# Nanobody design against an Rha family transcriptional regulator

The target was an Rha family transcriptional regulator from Enterobacterales.

Target sequence: MTMQSNNIDLMNDKLVDMVFITEFTGLSDKWFYKLISEGKFPKPIKLGRSSRWKESELKEWLYERIEQSRL

Starting nanobody, numbered sequentially along the chain: EVQLVESGGGLVQPGGSLRLSCAASGFTSPAVLMAWFRQAPGKEREGVSGIIEGFGTTYYADSVKGRFTISSDNAKNTVYLQMNSLRPEDTAVYYCARLTLQPGGDSEAELYVYWGKGTLVTVSS

Computed backbone of the complex, before any changes:
């Protein structure tokens, strides 16, 4: 592993907002907030009034859905 | 109606190259993942490569890493698989898969998979 990928590429996840998540999945923001309240989707990272999620968290959530589908 | 149409299969000598295309039409939900699978005679269908559309993150089976490249052209609703350095063991029917999410009962997301009809790739002398 080269450290020239630098800490940003290895240490820092990109952050996405709910608009991205809804456009990516086709599911509503109300639906995701219900999942969050039930512990079925990661809680947001709060940046002031804004909510963000790590890109890796969304990917992991998606992978769990794929594994459960028994593709 | 929804459709996935693969193309680009054929007969090629070992060491050769092919480029597969998968054109999607009629879908109203976004794809969360586009993938290529293959099935050789007498074997189970196996994953070959995938791309997470929103992120551009790509996946490859170990057997094809460094030889195959997946890419997408969102404007054309088309995903490609560039297959280089082909080997006889790559002979299979290649299927495009489109994965979408729908709201499920009790707040569970349901994953729906749409399959293309497949395109035959034969690698032989």
């Amino acid at each position: 592993m080269t450290m020239q990928s630098n800490n940003i590429d290895l240490m820092n996840d990109k952050l996405v907002d709910m608009v991205f998540i809804t456009e990516f999945t086709g599911l509503s923001d109300k639906w995701f907030y219900k999942l969050i309240s039930e512990g079925k989707f990661p809680k947001p990272i709060k940046l002031g009034r804004s909510s963000r999620w790590k890109e890796s968290e969304l990917k992991e959530w998606l992978y769990e859905r794929i594994e459960q589908s028994r593709l | 109606e929804v459709q996935l149409v693969e193309s680009g299969g054929g007969l090629v000598q070992p060491g050769g190259s092919l480029r597969l295309s998968c054109a999607a039409s009629g879908f109203t939900s976004p794809a969360v993942l586009m993938a290529w699978f293959r099935q050789a005679p007498g074997k189970e269908r196996e994953g070959v490569s995938g791309i997470i559309e929103g992120f551009g993150t790509t996946y490859y089976a170990d057997s094809v890493k460094g030889r195959f490249t997946i890419s997408s052209d969102n404007a054309k609703n088309t995903v490609y698989l560039q297959m280089n350095s082909l080997r006889p063991e790559d002979t299979a029917v290649y299927y495009c898969a489109r994965l979408t999410l729908q709201p499920g009962g009790d707040s569970e997301a349901e994953l729906y998979v749409y399959w293309g009809k497949g395109t035959l790739v034969t690698v032989s002398s």

All structures and binding effects described here were computed, and none represents an experimental measurement.

## 1. Phe55→Tyr

Phe55→Tyr, in CDR2, was predicted to be damaging. In the starting design, Phe55 lay against target Phe20, Phe24, Glu55, Leu58 and Lys59, whereas the mutant could not be placed on the target with confidence. Tyrosine adds only a hydroxyl, which may have lacked room or a hydrogen-bonding partner in this largely hydrophobic site. The starting sequence remained the working design.

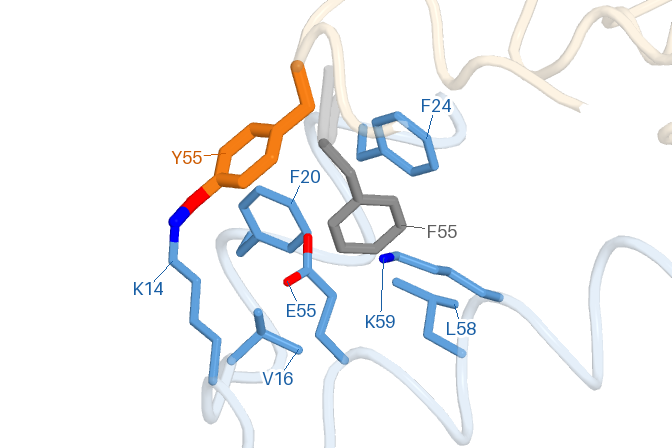
Phe55→Tyr near target Phe20, Phe24, Leu58 and Lys59, with the old side chain in gray, the new one in orange and target residues in blue. These views use one predicted model apiece and draw its polar contacts as dashes; the text counts only contacts that most of the models share.

## 2. Gly54→Thr/Phe55→Tyr/Leu99→Glu/Leu101→Phe

Gly54→Thr/Phe55→Tyr/Leu99→Glu/Leu101→Phe gave a predicted loss and was discarded. Gly54 had only grazed target Phe20 and Phe24, but in CDR3, Leu99 had rested on target Ile66 and Leu71, and Leu101 on Thr25, Leu27 and Trp61. No reliable binding mode emerged. A charge at position 99 would seem ill suited to its aliphatic partners, although Tyr55 was unfavorable alone and could account for the result.

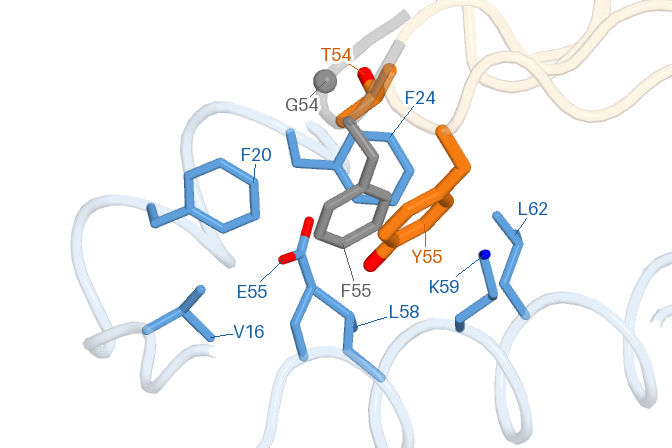
The Gly54→Thr and Phe55→Tyr replacements beside target Phe20, Phe24, Leu58 and Lys59.

## 3. Leu111→Ser

Leu111→Ser, in CDR3, was predicted to be tolerated. Leucine had contacted target Ile66 and Ser69; serine kept Ser69 and hydrogen-bonded to the backbone of target Arg65. Elsewhere, binder Phe37 and Trp115 reached target Leu71, and binder Phe55 reached Leu62, while binder Thr57 lost its hydrogen bond to Lys59. These changes apparently balanced out, and the working design kept leucine.

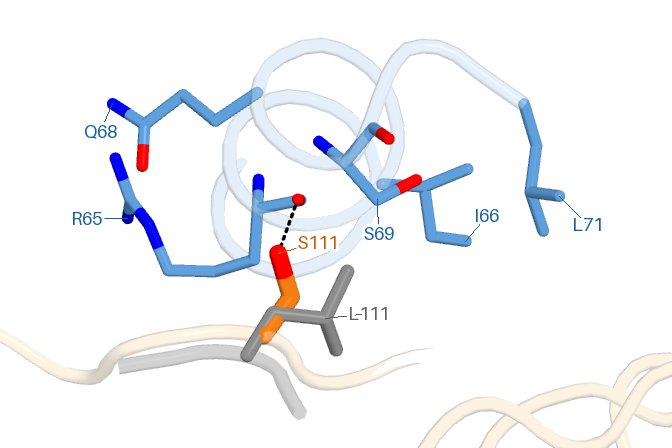
Leu111→Ser with target Arg65, Ile66, Ser69 and Leu71.

## 4. Ala31→Val/Ile52→Leu/Leu101→Phe/Leu111→Gln

With Ala31→Val/Ile52→Leu/Leu101→Phe/Leu111→Gln, the modelled interaction became weaker. Ala31 in CDR1 had been at the fringe of target Phe24, Ile52 in CDR2 had packed against Phe24 and Tyr63, and both leucines had held the contacts described above. The mutant yielded no trustworthy complex and was dropped. Phe101 also appeared in mutant 2, but it was never tested alone and cannot be singled out.

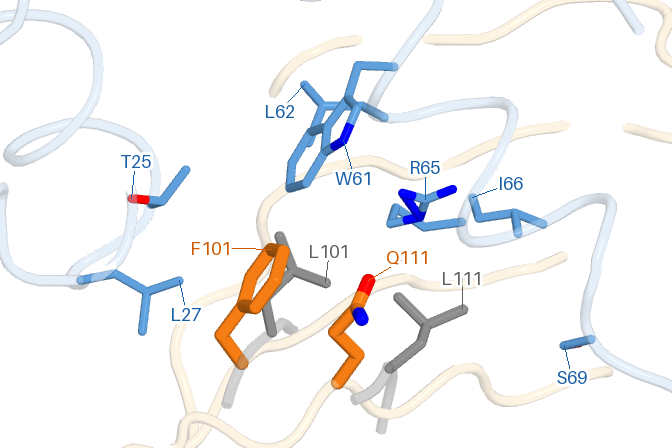
The Leu101→Phe and Leu111→Gln replacements among target Leu27, Trp61, Ile66 and Ser69.

## 5. Leu33→Met

Leu33→Met, in CDR1, was predicted to be advantageous and entered the working design. Both side chains made only marginal contact with target Ile66. Binder Ile52 meanwhile lost its contact with target Tyr63, and binder Leu101 its contact with Leu27, so the interface offered no evident explanation for the gain.

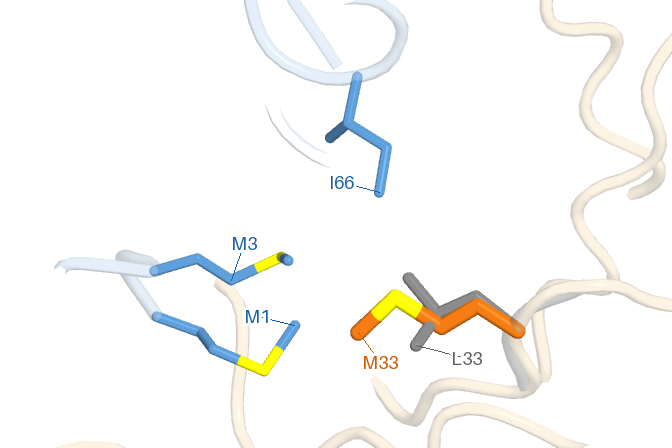
Leu33→Met with target Met1, Met3 and Ile66.

## 6. Ala109→Thr

Ala109→Thr, in CDR3, produced a large predicted gain and was carried forward. Alanine had sat against target Trp31 and Trp61. Threonine formed a hydrogen bond to Trp31 and packed against Trp61 and Arg65, and the Ile52 and Leu101 contacts lost in mutant 5 returned. Its combination of hydroxyl and methyl groups probably suited a site lined by tryptophans, which offer both a polar ring NH and a broad nonpolar face.

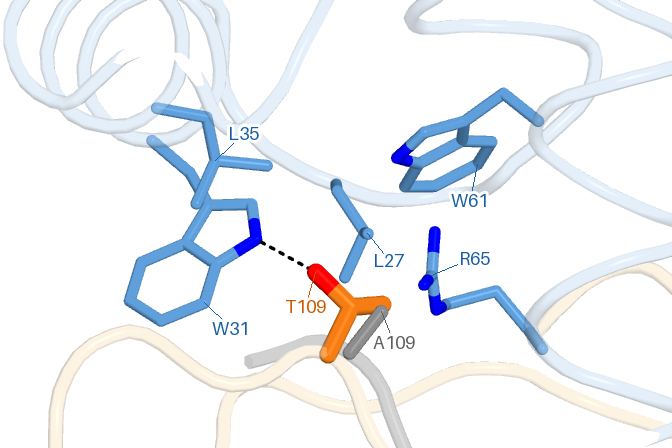
Ala109→Thr among target Leu27, Trp31, Leu35, Trp61 and Arg65.

## 7. Gly54→Ala/Phe55→Leu/Thr57→Ser/Gly105→Pro

The Gly54→Ala/Phe55→Leu/Thr57→Ser/Gly105→Pro mutant was more likely to bind, by the model, and became the working design. Ala54 packed against target Phe24, which glycine had only brushed. Leu55 kept the phenylalanine's partners except Leu58, and Ser57 preserved the hydrogen bond to target Lys59. Position 105 had no persistent target contact before or after, although proline may have stiffened CDR3. The benefit could not be assigned to any single replacement.

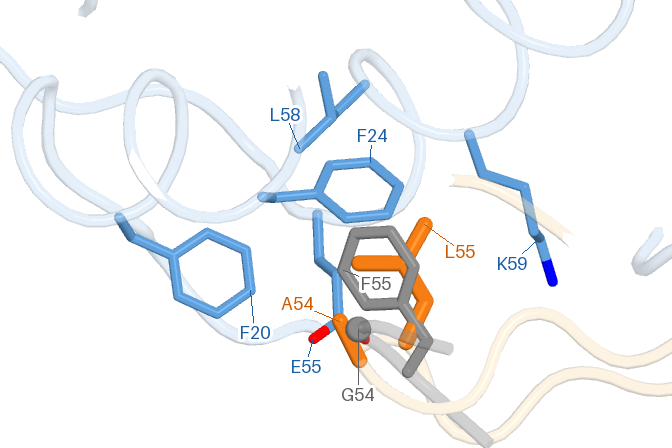
The Gly54→Ala and Phe55→Leu replacements against target Phe20, Phe24, Glu55, Leu58 and Lys59.

## 8. Leu101→Glu

Leu101→Glu was predicted to be severely damaging and was not kept. Leucine had occupied a patch formed by target Thr25, Leu27, Trp61 and Leu62; glutamate touched only Gly26 and Leu27, plausibly because burying a carboxylate there is costly. The nanobody also shifted. Its Met33 came against target Leu62, Tyr63 and Ile66, while its Pro30 left Gly26 and its Phe37 and Leu99 left Leu71.

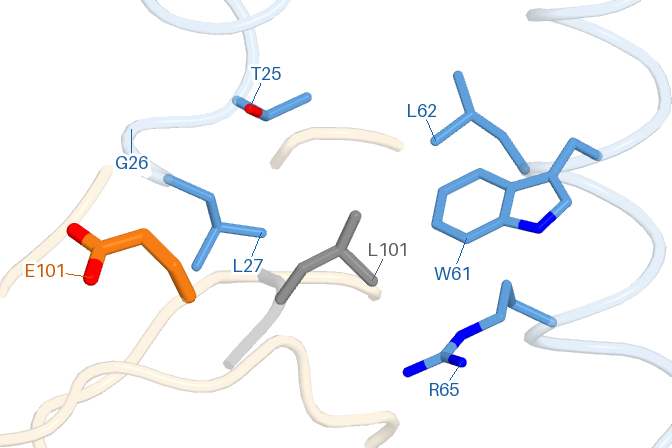
Leu101→Glu with target Thr25, Gly26, Leu27, Trp61 and Leu62.

## 9. Ser107→Leu

Ser107→Leu, in CDR3, caused a large predicted loss, and serine was retained. In the working design, the serine hydrogen-bonded to target Glu38 and lay against Lys40. Leucine found no lasting contact, and the nanobody shifted with the same gains and losses elsewhere as in mutant 8. This charged part of the target seemed to favor a small polar side chain over a larger hydrophobic one.

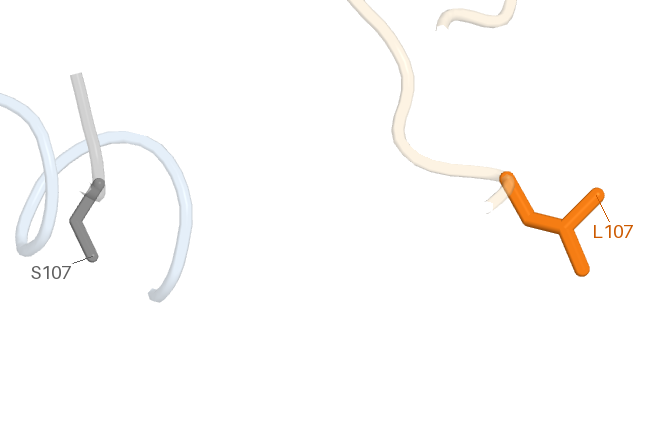
Ser107→Leu, with the old binder laid onto the new pose and no target residue near enough to be drawn.

## 10. Val32→Thr

Val32→Thr, in CDR1, weakened the modelled interaction and was set aside. Valine had contacted target Phe24, Thr25 and Leu62, and threonine no longer reached Thr25. Binder Met33 gained target Tyr63, but binder Pro30 and Leu99 lost Gly26 and Leu71, respectively. Because the two side chains are similar in shape, the likely cost was placing a hydroxyl on a nonpolar surface.

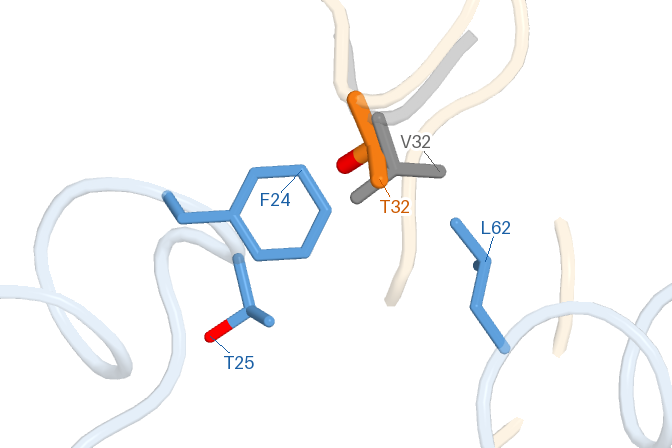
Val32→Thr against target Phe24, Thr25 and Leu62.

## 11. Leu111→Val

Leu111→Val made no appreciable difference to predicted binding and was not adopted. Leucine now touched target Ile66, Ser69 and Leu71, and the shorter valine exchanged Leu71 for Arg65. Together with mutant 3, this suggested that the position did not specifically require leucine.

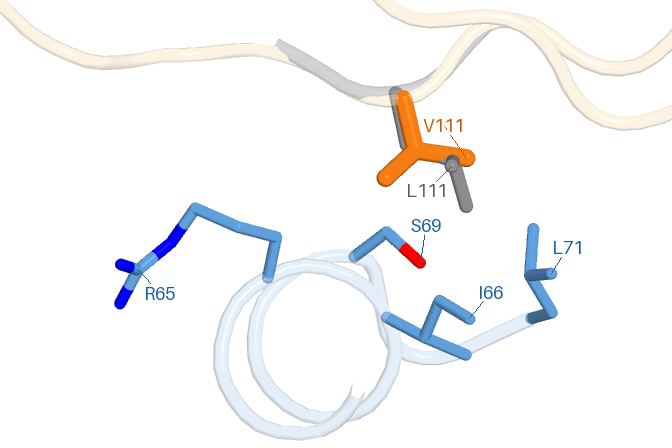
Leu111→Val with target Arg65, Ile66, Ser69 and Leu71.

## 12. Ser29→Arg/Asp106→Tyr/Glu108→Thr/Leu111→Val

Ser29→Arg/Asp106→Tyr/Glu108→Thr/Leu111→Val was tolerated by the model, leaving the working design unchanged. In CDR1, Arg29 skimmed target Thr25, Gly26 and Leu27, where serine had made no stable contact. Tyr106 kept the hydrogen bond to target Lys40, which used the binder's backbone, and Val111 behaved as before. Thr108 gave up the glutamate's salt bridge to Lys40 and only grazed target Trp31. That bridge therefore appeared dispensable, unless the accompanying replacements compensated.

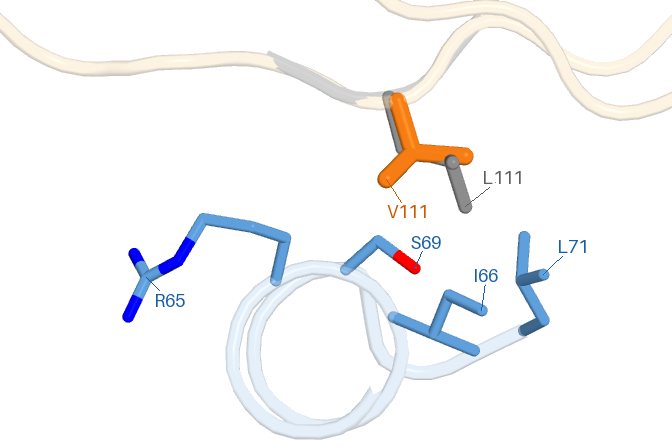
The Leu111→Val replacement of this mutant, beside target Arg65, Ile66, Ser69 and Leu71.

## 13. Pro30→Ala

Pro30→Ala, in CDR1, was predicted to be neutral and was not carried forward. Proline had packed against target Thr25 and Gly26, whereas alanine made only light contact with the stretch from Glu23 to Gly26. The proline's closer packing apparently contributed little.

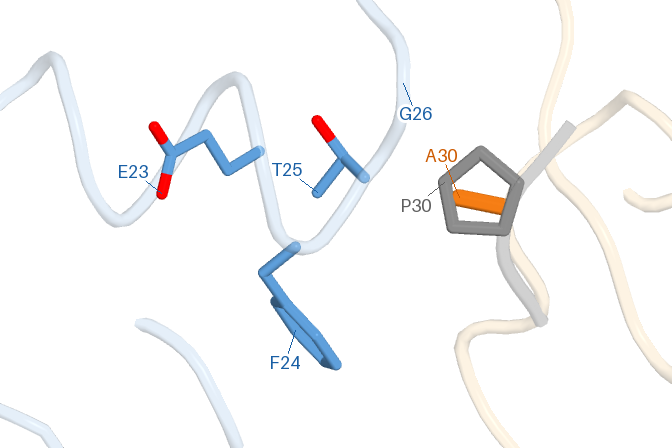
Pro30→Ala alongside target Glu23, Phe24, Thr25 and Gly26.

## 14. Val32→Leu

Val32→Leu left the nanobody less likely to bind, by the model, so valine stayed. Both residues contacted target Phe24, Thr25 and Leu62, and the contacts alone did not explain the loss. Taken with mutant 10, the result suggested that this site needed the compact shape of valine as well as its hydrophobicity.

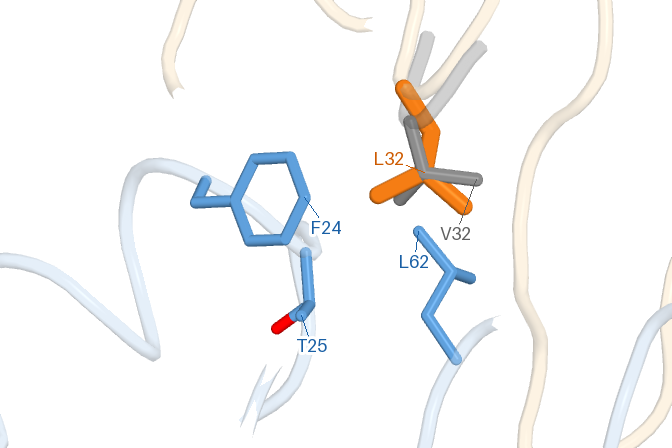
Val32→Leu against target Phe24, Thr25 and Leu62.

## 15. Leu55→Tyr

Leu55→Tyr brought a large predicted loss and was rejected. Leucine had packed against target Phe20, Phe24, Glu55 and Lys59, but with tyrosine the position of the nanobody became uncertain, as in mutant 1. Since phenylalanine had been accommodated here, the hydroxyl, through its polarity or added length, was a likelier cause than the ring.

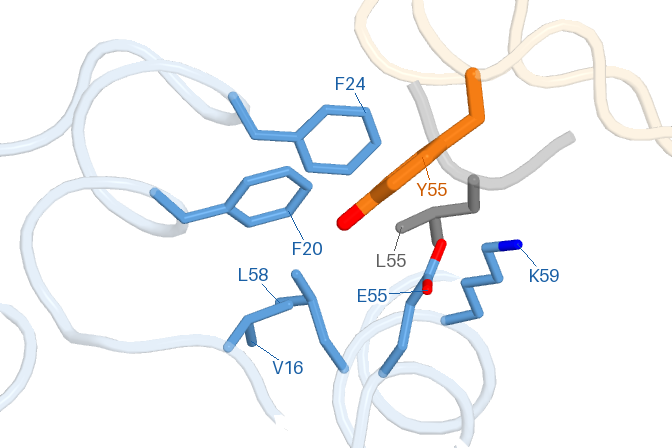
Leu55→Tyr among target Phe20, Phe24, Glu55, Leu58 and Lys59.

## 16. Thr109→Val

Thr109→Val was predicted to be damaging, and threonine was kept. Valine retained target Trp61 and Arg65 and packed against Leu27, Trp31 and Leu35, but could not form the hydrogen bond to Trp31. Binder Ser107 also exchanged its packing against target Lys40 for Lys34. Broader nonpolar contact apparently did not make up for the missing hydroxyl, consistent with the advantage of threonine over alanine.

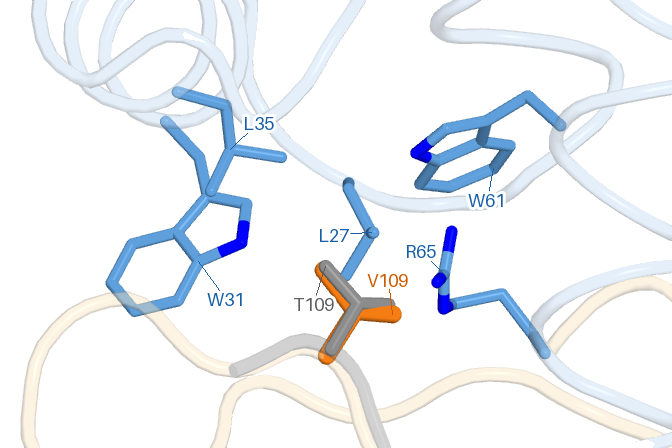
Thr109→Val among target Leu27, Trp31, Leu35, Trp61 and Arg65.

## 17. Gly104→Ala

With Gly104→Ala, in CDR3, the modelled interaction became much weaker, and glycine was retained. It had only brushed target Trp31, and alanine made no consistent contact, yet the nanobody shifted with the same contact changes elsewhere as in mutants 8 and 9. So slight a direct contact could hardly explain the loss. Lying between binder Pro103 and Pro105, glycine may have permitted a backbone conformation unfavorable to alanine.

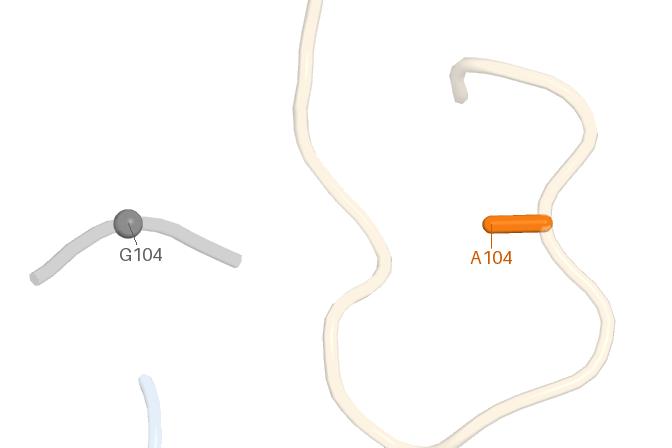
Gly104→Ala, with the old binder superposed on the new pose and no target residue close enough to show.

## The final design and the requirements of the target

The best design was mutant 7, which carried Leu33→Met/Gly54→Ala/Phe55→Leu/Thr57→Ser/Gly105→Pro/Ala109→Thr. It was predicted to bind far better than the starting nanobody, and its interface was modelled with confidence.

Final sequence: EVQLVESGGGLVQPGGSLRLSCAASGFTSPAVMMAWFRQAPGKEREGVSGIIEALGSTYYADSVKGRFTISSDNAKNTVYLQMNSLRPEDTAVYYCARLTLQPGPDSETELYVYWGKGTLVTVSS

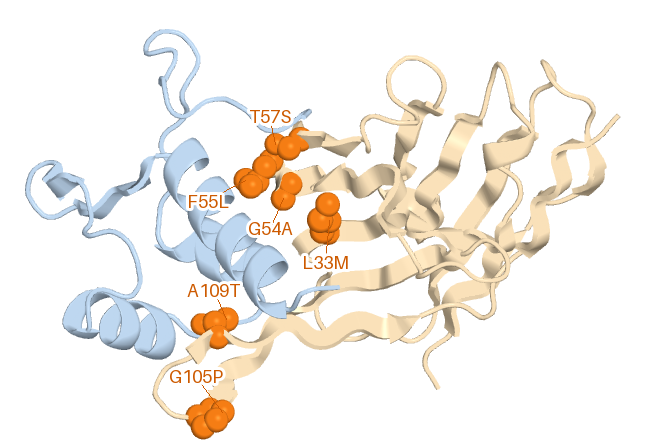
The whole final complex, with the target in pale blue, the binder in pale orange and side chains that differ from the start as orange spheres.

The predictions favored close nonpolar packing across the center of the site. This meant valine at binder position 32 against target Phe24, Thr25 and Leu62, a hydrophobic residue without a polar tip at position 55 against Phe20 and Phe24, and leucine at position 101 against Leu27, Trp61 and Leu62. Binder Ile52 and Ala54 also covered target Phe24, and binder Phe37, Leu99 and Val113 met target Leu71, although none of these was tested alone.

Small hydroxyl-bearing side chains were preferred where the target offered a hydrogen-bonding partner: threonine at binder position 109 for target Trp31, and serine at position 107 for Glu38. Serine or threonine at position 57 could bond to target Lys59. Glycine was favored at position 104, probably for the shape of the loop, and methionine at position 33 for reasons that remained unclear. Positions 30 and 111 were more permissive, as were 29, 106 and 108 when changed in combination.

By the model, the replacements to avoid were tyrosine at binder position 55, glutamate at 101, threonine or leucine at 32, alanine at 104, and nonpolar side chains in place of the hydrogen-bonding residues at 107 and 109.